# Tuning a helical minibinder against an archaeal acyl-CoA-binding protein

The starting design is a 69-residue minibinder that lays two helices against an acyl-CoA-binding protein from Archaea.

Target sequence: MNLSKRFERSSRRVWRLKEKPDDSTLLDLYALYKQATEGDAKSPHPIPDGMVGMAKWRAWRRLRGTSVEEAMVRYCELVDSLMNRSGSPASPS

Starting binder: MSELEKLKERKEFFVSIMGDMMVPRIAEYLKNGNSEEAKKLFKEYMKHMKGQLKSFDEEFEKLIKKLEQ

Structure prediction before any mutation:
């Protein structure tokens, strides 16, 4: 399966997470997704829509220079990591 | 009140992030004429968000009980 197809599948799999990721993981997902789909964050700084918008912008900006391919790989790996966690009370390990 | 405000901000943050990743995907399917795939993706999104928002409501309830002690 090529990287583009893997990325597409991973972006759908994130809807199947049973547990909410913590805030830093959500920022990582967002930033990698934006880097993979839009490339480097624009400079100068856009006007963010509040604290959440600023956090999202800063997380994306930290990935400047990361290739689309690398961002896709890292996104897929992060989603795989989250999907492999067995945090539910009934899950075997 | 800082714990309640943090949970509220976490909920807002979660909704913002998930929407920014999902809505453009739905729009892309519609643009490409893939309306059946767009409908499937929207249903998956709505199901997921409903479960996650219920989980946030449960966290709010637990926190309120803790603060009432």
């Amino acid at each position: 399966m090529n990287l583009s197809k893997r990325f597409e599948r991973s972006s759908r799999r994130v809807w199947r997470l049973k547990e909410k990721p913590d805030d830093s993981t959500l920022l990582d997902l967002y930033a990698l997704y934006k880097q993979a789909t839009e490339g480097d964050a624009k400079s100068p700084h856009p006007i963010p829509d509040g604290m959440v918008g600023m956090a999202k912008w800063r997380a994306w900006r930290r990935l400047r220079g990361t290739s689309v391919e690398e961002a896709m790989v890292r996104y897929c790996e992060l989603v795989d990591s989250l999907m492999n966690r067995s945090g539910s009370p009934a899950s075997p390990s | 009140m800082s714990e309640l405000e943090k949970l509220k901000e976490r909920k807002e943050f979660f909704v913002s992030i998930m929407g920014d990743m999902m809505v453009p995907r739905i729009a892309e399917y519609l643009k490409n004429g893939n309306s059946e795939e767009a409908k499937k993706l929207f249903k998956e999104y709505m199901k997921h968000m409903k479960g996650q928002l219920k989980s946030f409501d449960e966290e709010f309830e637990k926190l309120i009980k803790k603060l009432e002690q």

The binder's first helix rests Phe13, Phe14 and Ile17 on a hydrophobic patch around the target's Leu26, while its Ser16 and Asp20 engage the target's Lys56. Both helices touch the target's Trp15, and the second continues along the target loop that carries Leu17 and Lys20.

All structures and binding effects here are computed estimates, and confirming them would take experiments. Each mutant is built on the best design so far, the current lead, and compared with it.

## Between the target's Trp15 and Tyr33

R25M is predicted to bind more tightly than the starting design. The binder's Arg25 forms a salt bridge with the target's Glu8 and leans on Tyr33. Methionine gives up the bridge, keeps Tyr33 and adds Ser11 and Trp15, which suggests that a flexible, uncharged chain suits this aromatic neighborhood. Elsewhere, the binder's Glu44 pairs with the target's Arg12, though Met21 loses a backbone hydrogen bond to the target's Tyr33. This mutant becomes the current lead.

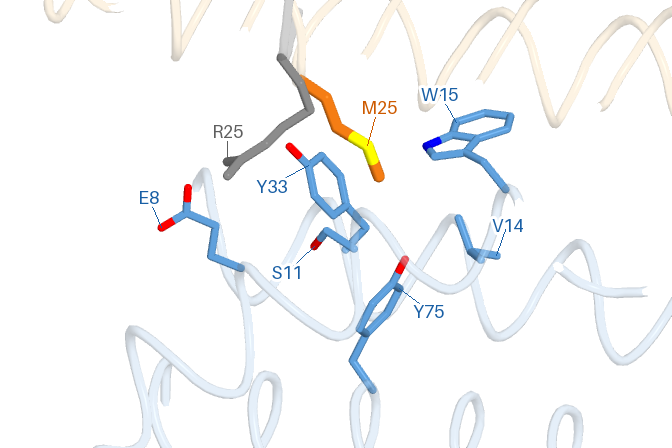
R25M near the target's Glu8, Ser11, Trp15 and Tyr33, with the old side chain in gray, the new one in orange and target residues in blue. Throughout, dashed lines are the polar contacts of just the one model drawn; the text follows the consensus of the predictions, so the two can differ.

M21F underperforms badly in silico. In the current lead, the binder's Met21 fits among the target's Trp15, Leu29 and Tyr30. With phenylalanine, the complex cannot be modelled with confidence, so there are no reliable new contacts to read. A rigid ring may be too bulky for a space that a bendable chain can enter. Met21 stays.

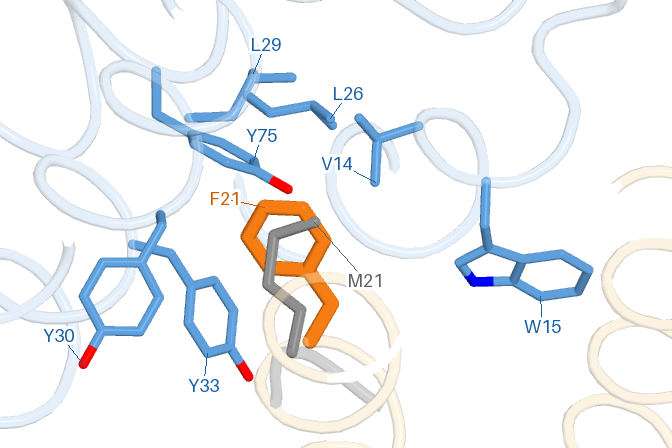
M21F with the target's Trp15, Leu29, Tyr30 and Tyr33.

## The Leu26 patch and the Arg12 edge of the target

I17V is predicted to be neutral. The binder's Ile17 touches the target's Leu26, Tyr30 and Lys56, and valine, one carbon smaller, loses only Tyr30. That contact seems to add little, and the current lead keeps isoleucine.

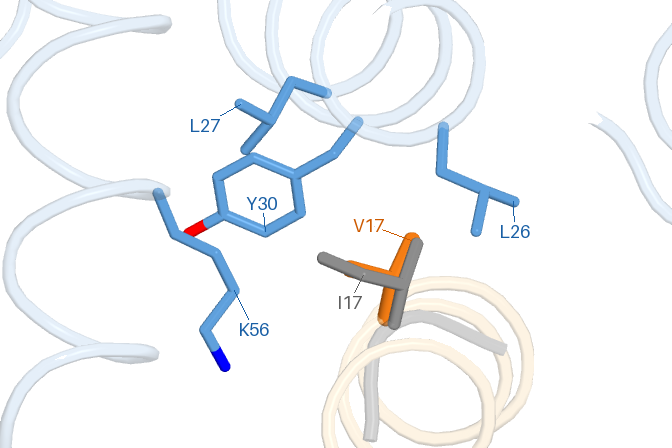
I17V beside the target's Leu26, Leu27, Tyr30 and Lys56.

With E37D, predicted binding is essentially unchanged. The binder's Glu37 makes a salt bridge with the target's Arg12, which the shorter aspartate hardly reaches. This particular bridge appears dispensable, perhaps because the binder's Glu44 pairs with the same arginine. The edit is not kept.

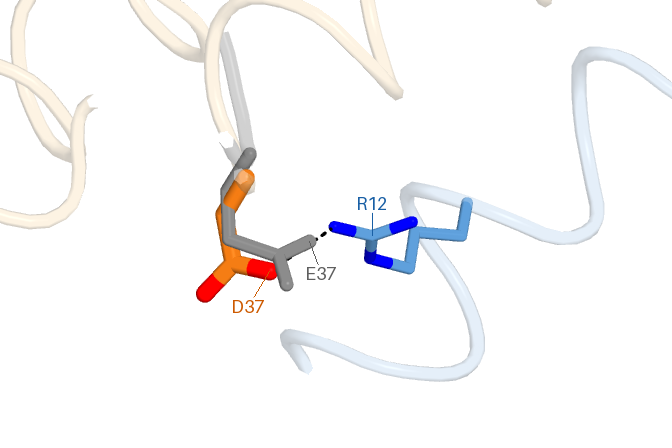
E37D and the target's Arg12.

E44K is predicted to bind more weakly. The binder's Glu44 bridges the target's Arg12 and Arg16, whereas lysine finds no lasting partner. The binder also loses Glu37's salt bridge and Gln52's hydrogen bond to the backbone of the target's Leu17. Placing a positive charge beside two arginines probably replaces attraction with repulsion, so the glutamate remains.

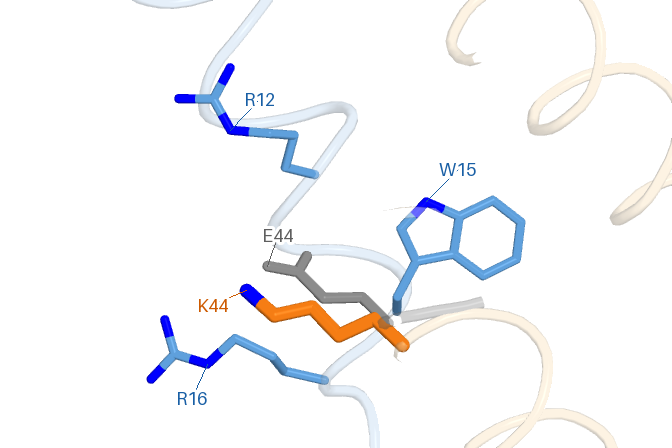
E44K near the target's Arg12, Trp15 and Arg16.

F14Y outperforms the current lead in silico and takes its place. Both rings at binder position 14 lie against the target's Lys20 and Leu26, and the one added contact is some way off, between the binder's Tyr29 and the target's Arg12. A hydroxyl could be comfortable where a hydrophobic patch meets a charged loop, but the local contacts do not explain the gain.

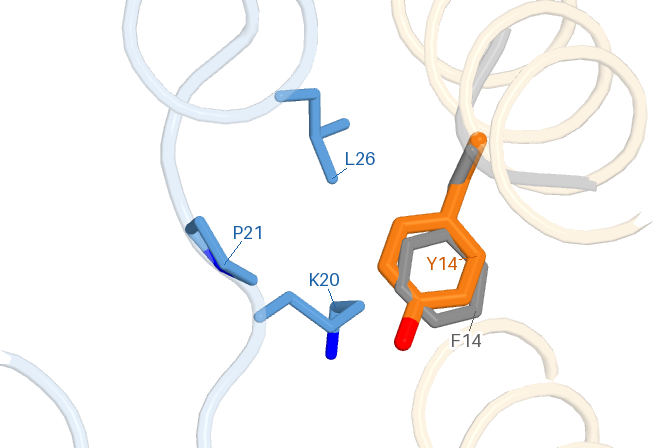
F14Y with the target's Lys20, Pro21 and Leu26.

For Y29Q, the edit is predicted to be deleterious. The binder's Tyr29 hydrogen-bonds to the target's Glu8 and rests against both Glu8 and Arg12, while glutamine holds neither. The binder's Met18, Pro24 and His48 each lose a contact too, although Glu44 gains one with the target's Trp15. Tyrosine's reach and flat face may help seat this end of the helix, and it is retained.

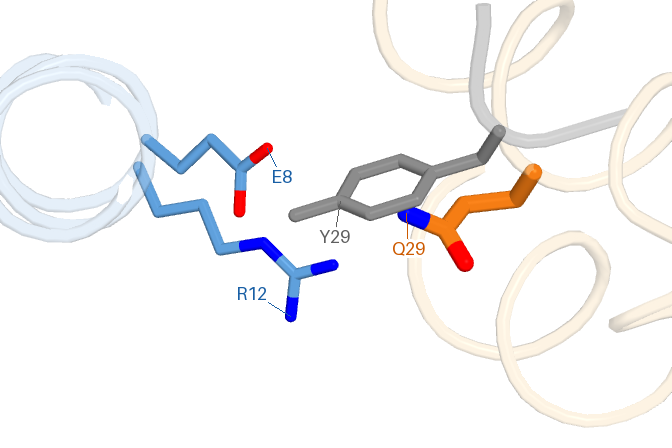
Y29Q beside the target's Glu8 and Arg12.

## The target's Trp15 and the adjoining loop

M18L+M25F is predicted to bind far more weakly. Both binder methionines touch the target's Trp15, and neither replacement does. Leu18 has no stable contact, while Phe25 lies against the target's Glu8, Ser11 and Arg12, away from Tyr33. The binder's His48 also lets go of the target's Leu17. Uncovering the tryptophan is a plausible cause, but the blame cannot be divided between the edits. Both are dropped.

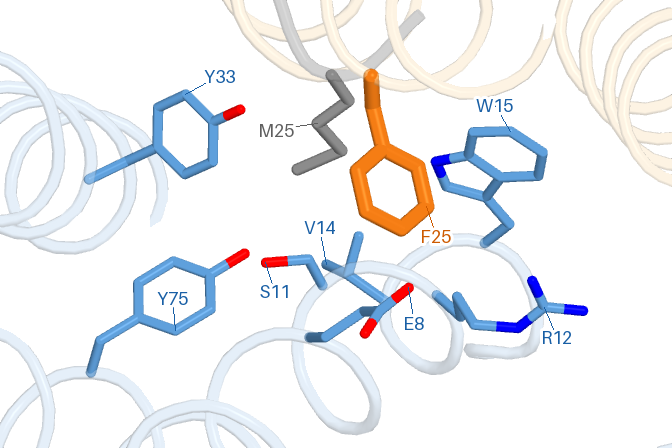
The M25F edit with the target's Glu8, Ser11, Arg12, Trp15 and Tyr33.

S55F also underperforms in silico by a wide margin. The binder's Ser55 hydrogen-bonds to the target's Lys20. Phenylalanine cannot make that bond and settles on nothing else, and the binder's nearby Gln52 loses its backbone hydrogen bonds to the target's Leu17 and Lys18, along with its contact with Lys20. The large ring likely disturbs a closely fitted polar arrangement, so serine stays.

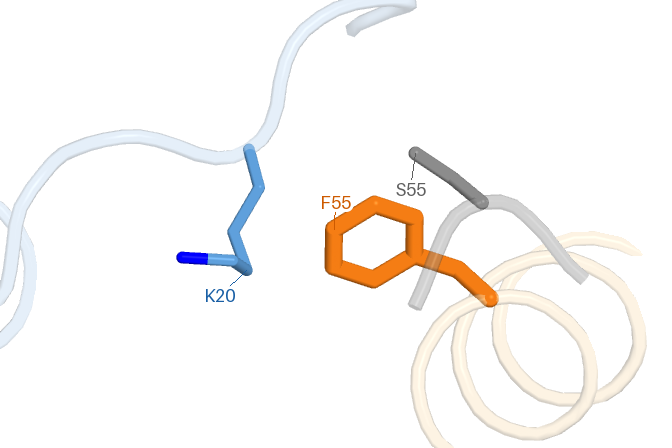
S55F and the target's Lys20.

D20V+H48I is predicted to be strongly deleterious. Valine at binder position 20 touches the target's Tyr30 and Tyr33 but forfeits the aspartate's salt bridge with Lys56. Isoleucine at binder position 48 still meets the target's Trp15, yet loses histidine's hydrogen bonds to the backbone of Trp15 and Leu17, and its packing on Leu17. Other contacts come and go across the first helix. Each edit trades polar bonds for a greasy side chain, and either or both could be responsible. The current lead stands.

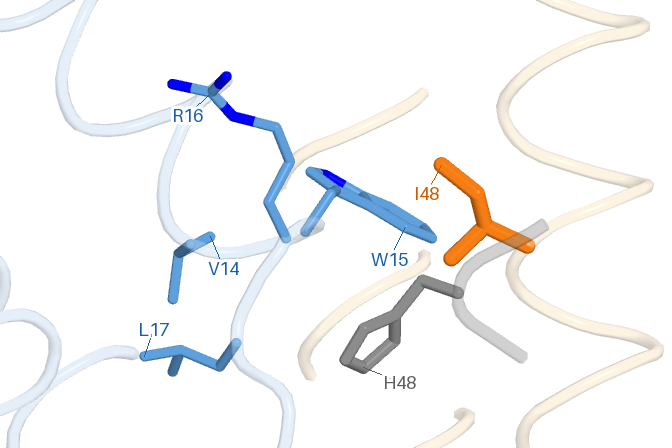
The H48I edit beside the target's Val14, Trp15, Arg16 and Leu17.

## The target's Tyr33, Tyr75 and Trp15

M21Q+P24H is predicted to bind more tightly. The binder's Met21 offers only packing, against the target's Trp15, Leu29 and Tyr30. Gln21 touches Trp15 and Tyr33 and hydrogen-bonds to Tyr75 and the backbone of Ser11. At binder position 24, proline simply rests on the target's Tyr33, whereas histidine also hydrogen-bonds to it and reaches Thr37.

Glutamine is slender and flexible like methionine, which fits the idea that phenylalanine is too bulky here, and replacing a proline may also steady the helix. Neither edit is tested alone, so the credit is shared, and both enter the current lead.

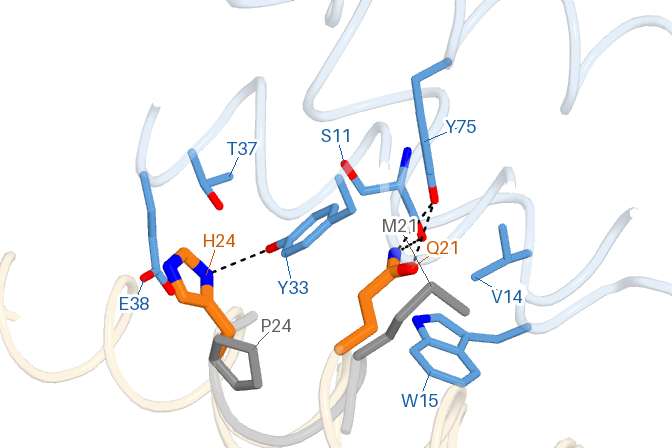
M21Q+P24H among the target's Ser11, Trp15, Tyr33, Thr37 and Tyr75.

H48G underperforms in silico. The binder's His48 lies against the target's Trp15 and Leu17 and hydrogen-bonds to the Trp15 backbone. Glycine only grazes the tryptophan, and the binder's Gln21 loses its Trp15 contact as well. This single edit suggests that the histidine matters in its own right, although glycine's tendency to loosen helices may contribute. His48 is kept.

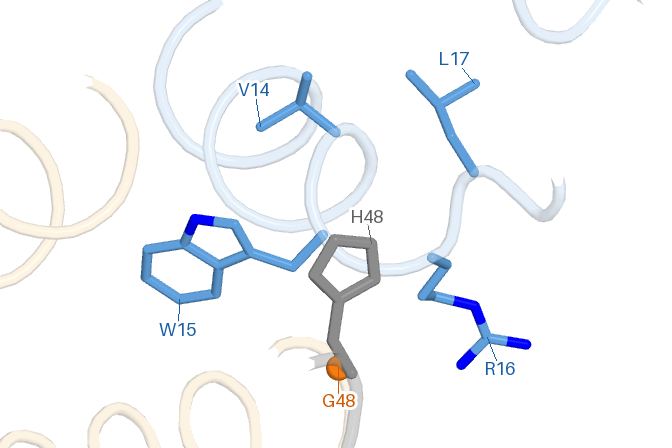
H48G with the target's Val14, Trp15, Arg16 and Leu17.

## Packing along the binder's first helix

F13L is predicted to be beneficial. By now the binder's Phe13 touches the target's Asp23, Leu27, Val52 and Ala55, but no longer Leu26. Leucine gives up Ala55 and recovers Leu26, and the binder's Arg10 gains a salt bridge with the target's Asp23. The smaller side chain may let the helix settle more snugly into the patch. This mutant is the new current lead.

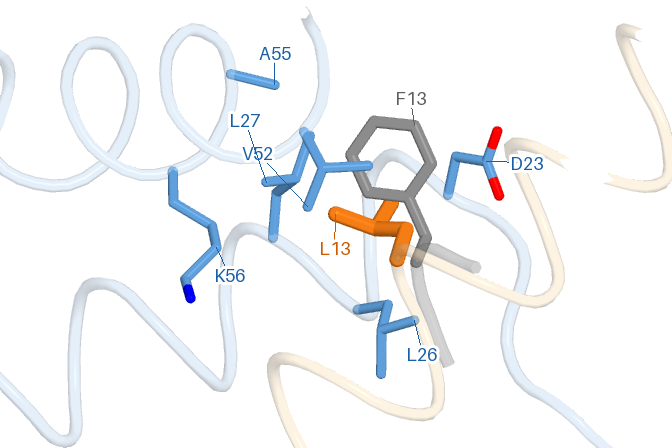
F13L against the target's Asp23, Leu26, Leu27, Val52 and Ala55.

M25I is predicted to bind more weakly. The binder's Met25 spans the target's Ser11, Arg12 and Trp15, and isoleucine misses Arg12. The binder's Met18 and Gln21 also come away from the tryptophan, and Glu37 loses its salt bridge. Taken with the arginine and phenylalanine seen here earlier, this hints that the position prefers a side chain that is both nonpolar and unbranched. Methionine remains.

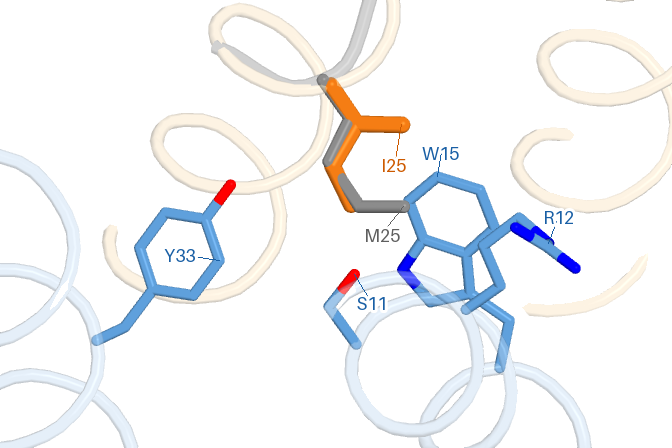
M25I near the target's Ser11, Arg12, Trp15 and Tyr33.

## From the target's Lys20 loop to Leu26

Q52M+F56Y performs about as well as the current lead in silico. At binder position 52, glutamine's hydrogen bond to the backbone of the target's Leu17 gives way to methionine packing along Lys18, Glu19 and Lys20. Tyrosine at binder position 56 rests on the target's Lys20 just as phenylalanine does. The new packing may make up for the lost bond, though opposing effects of the two edits cannot be excluded. Neither is carried forward.

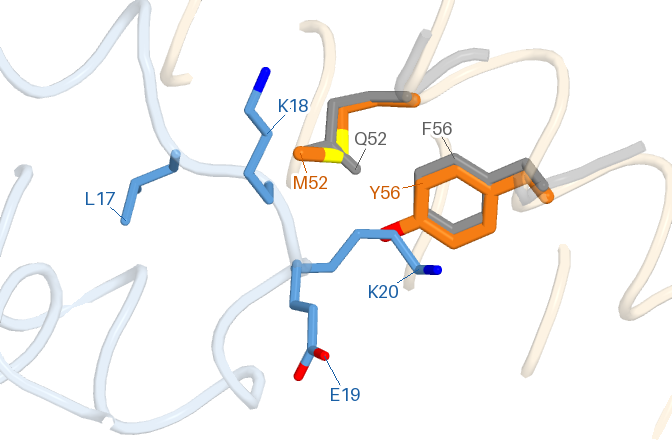
Q52M+F56Y along the target's Leu17, Lys18, Glu19 and Lys20.

I17V, tried on this newer background, again leaves predicted binding about the same. The binder's Ile17 now touches the target's Leu26, Leu27, Tyr30 and Lys56, and valine keeps all but Leu27. The position seems to tolerate either size, and isoleucine stays.

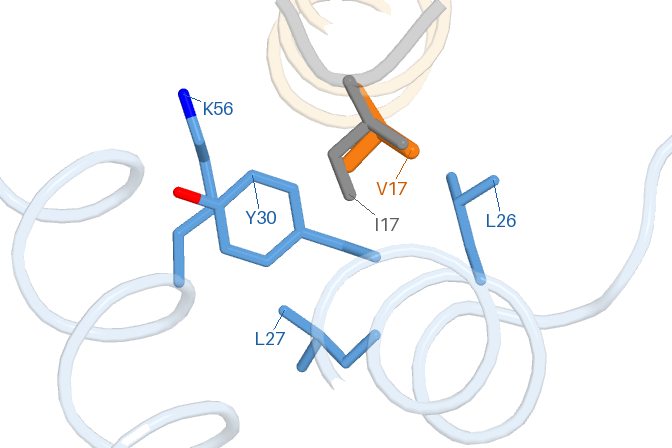
I17V with the target's Leu26, Leu27, Tyr30 and Lys56.

F56V is predicted to bind much more weakly. Valine at binder position 56 still touches the target's Lys20, as phenylalanine does, but the binder's Ser55 loses its hydrogen bond to that lysine, and its Arg10 ends up close to the lysine's like charge. Since tyrosine is tolerated in the earlier pair, a broad ring may be what holds Lys20 in position. The edit is discarded.

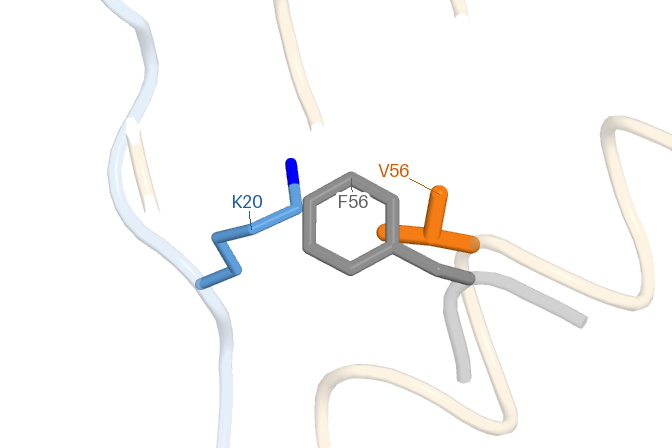
F56V and the target's Lys20.

## What this target wants from a binder

The best design overall carries F13L+F14Y+M21Q+P24H+R25M. It far outperforms the starting design in silico, and its interface is modelled with confidence.

Final binder: MSELEKLKERKELYVSIMGDQMVHMIAEYLKNGNSEEAKKLFKEYMKHMKGQLKSFDEEFEKLIKKLEQ

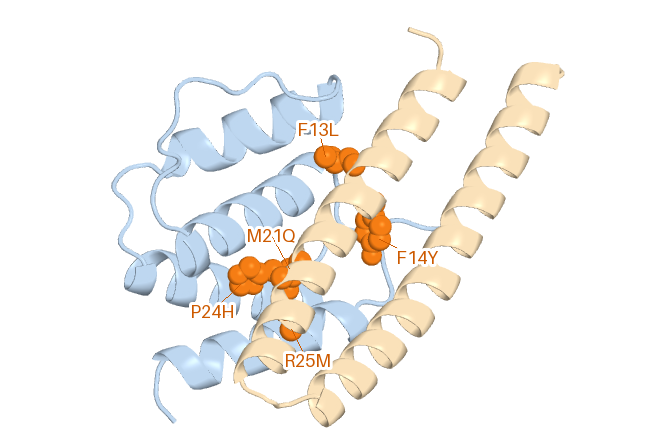
The final complex, with the target in pale blue, the binder in pale orange and side chains that differ from the start as orange spheres.

The predictions favor a binder that surrounds the target's Trp15. Flexible methionines at binder positions 18 and 25 help cover it, and His48 adds both packing and hydrogen bonds to the target's backbone. Beside them, the binder's Gln21 and His24, favored as a pair, supply polar partners for the target's Tyr75 and Tyr33. On the target's Leu26 patch, the models prefer leucine at binder position 13 and tyrosine at 14, and accept isoleucine or valine at 17.

At the edges, the predictions favor glutamate at binder position 44 facing the target's arginines, and tyrosine at 29 against its Glu8. The target's Lys20 appears best served by serine at binder position 55 and an aromatic ring at 56. The binder's Asp20 pairs with the target's Lys56, though its value is never tested alone.

The computed results argue against phenylalanine at binder positions 21 or 55, a positive charge at 44, isoleucine at 25, and giving up the rings at 29, 48 or 56. Added hydrophobicity alone does not ensure tighter predicted binding here: side chains also seem to need the right shape, and to leave their neighbors' hydrogen bonds intact.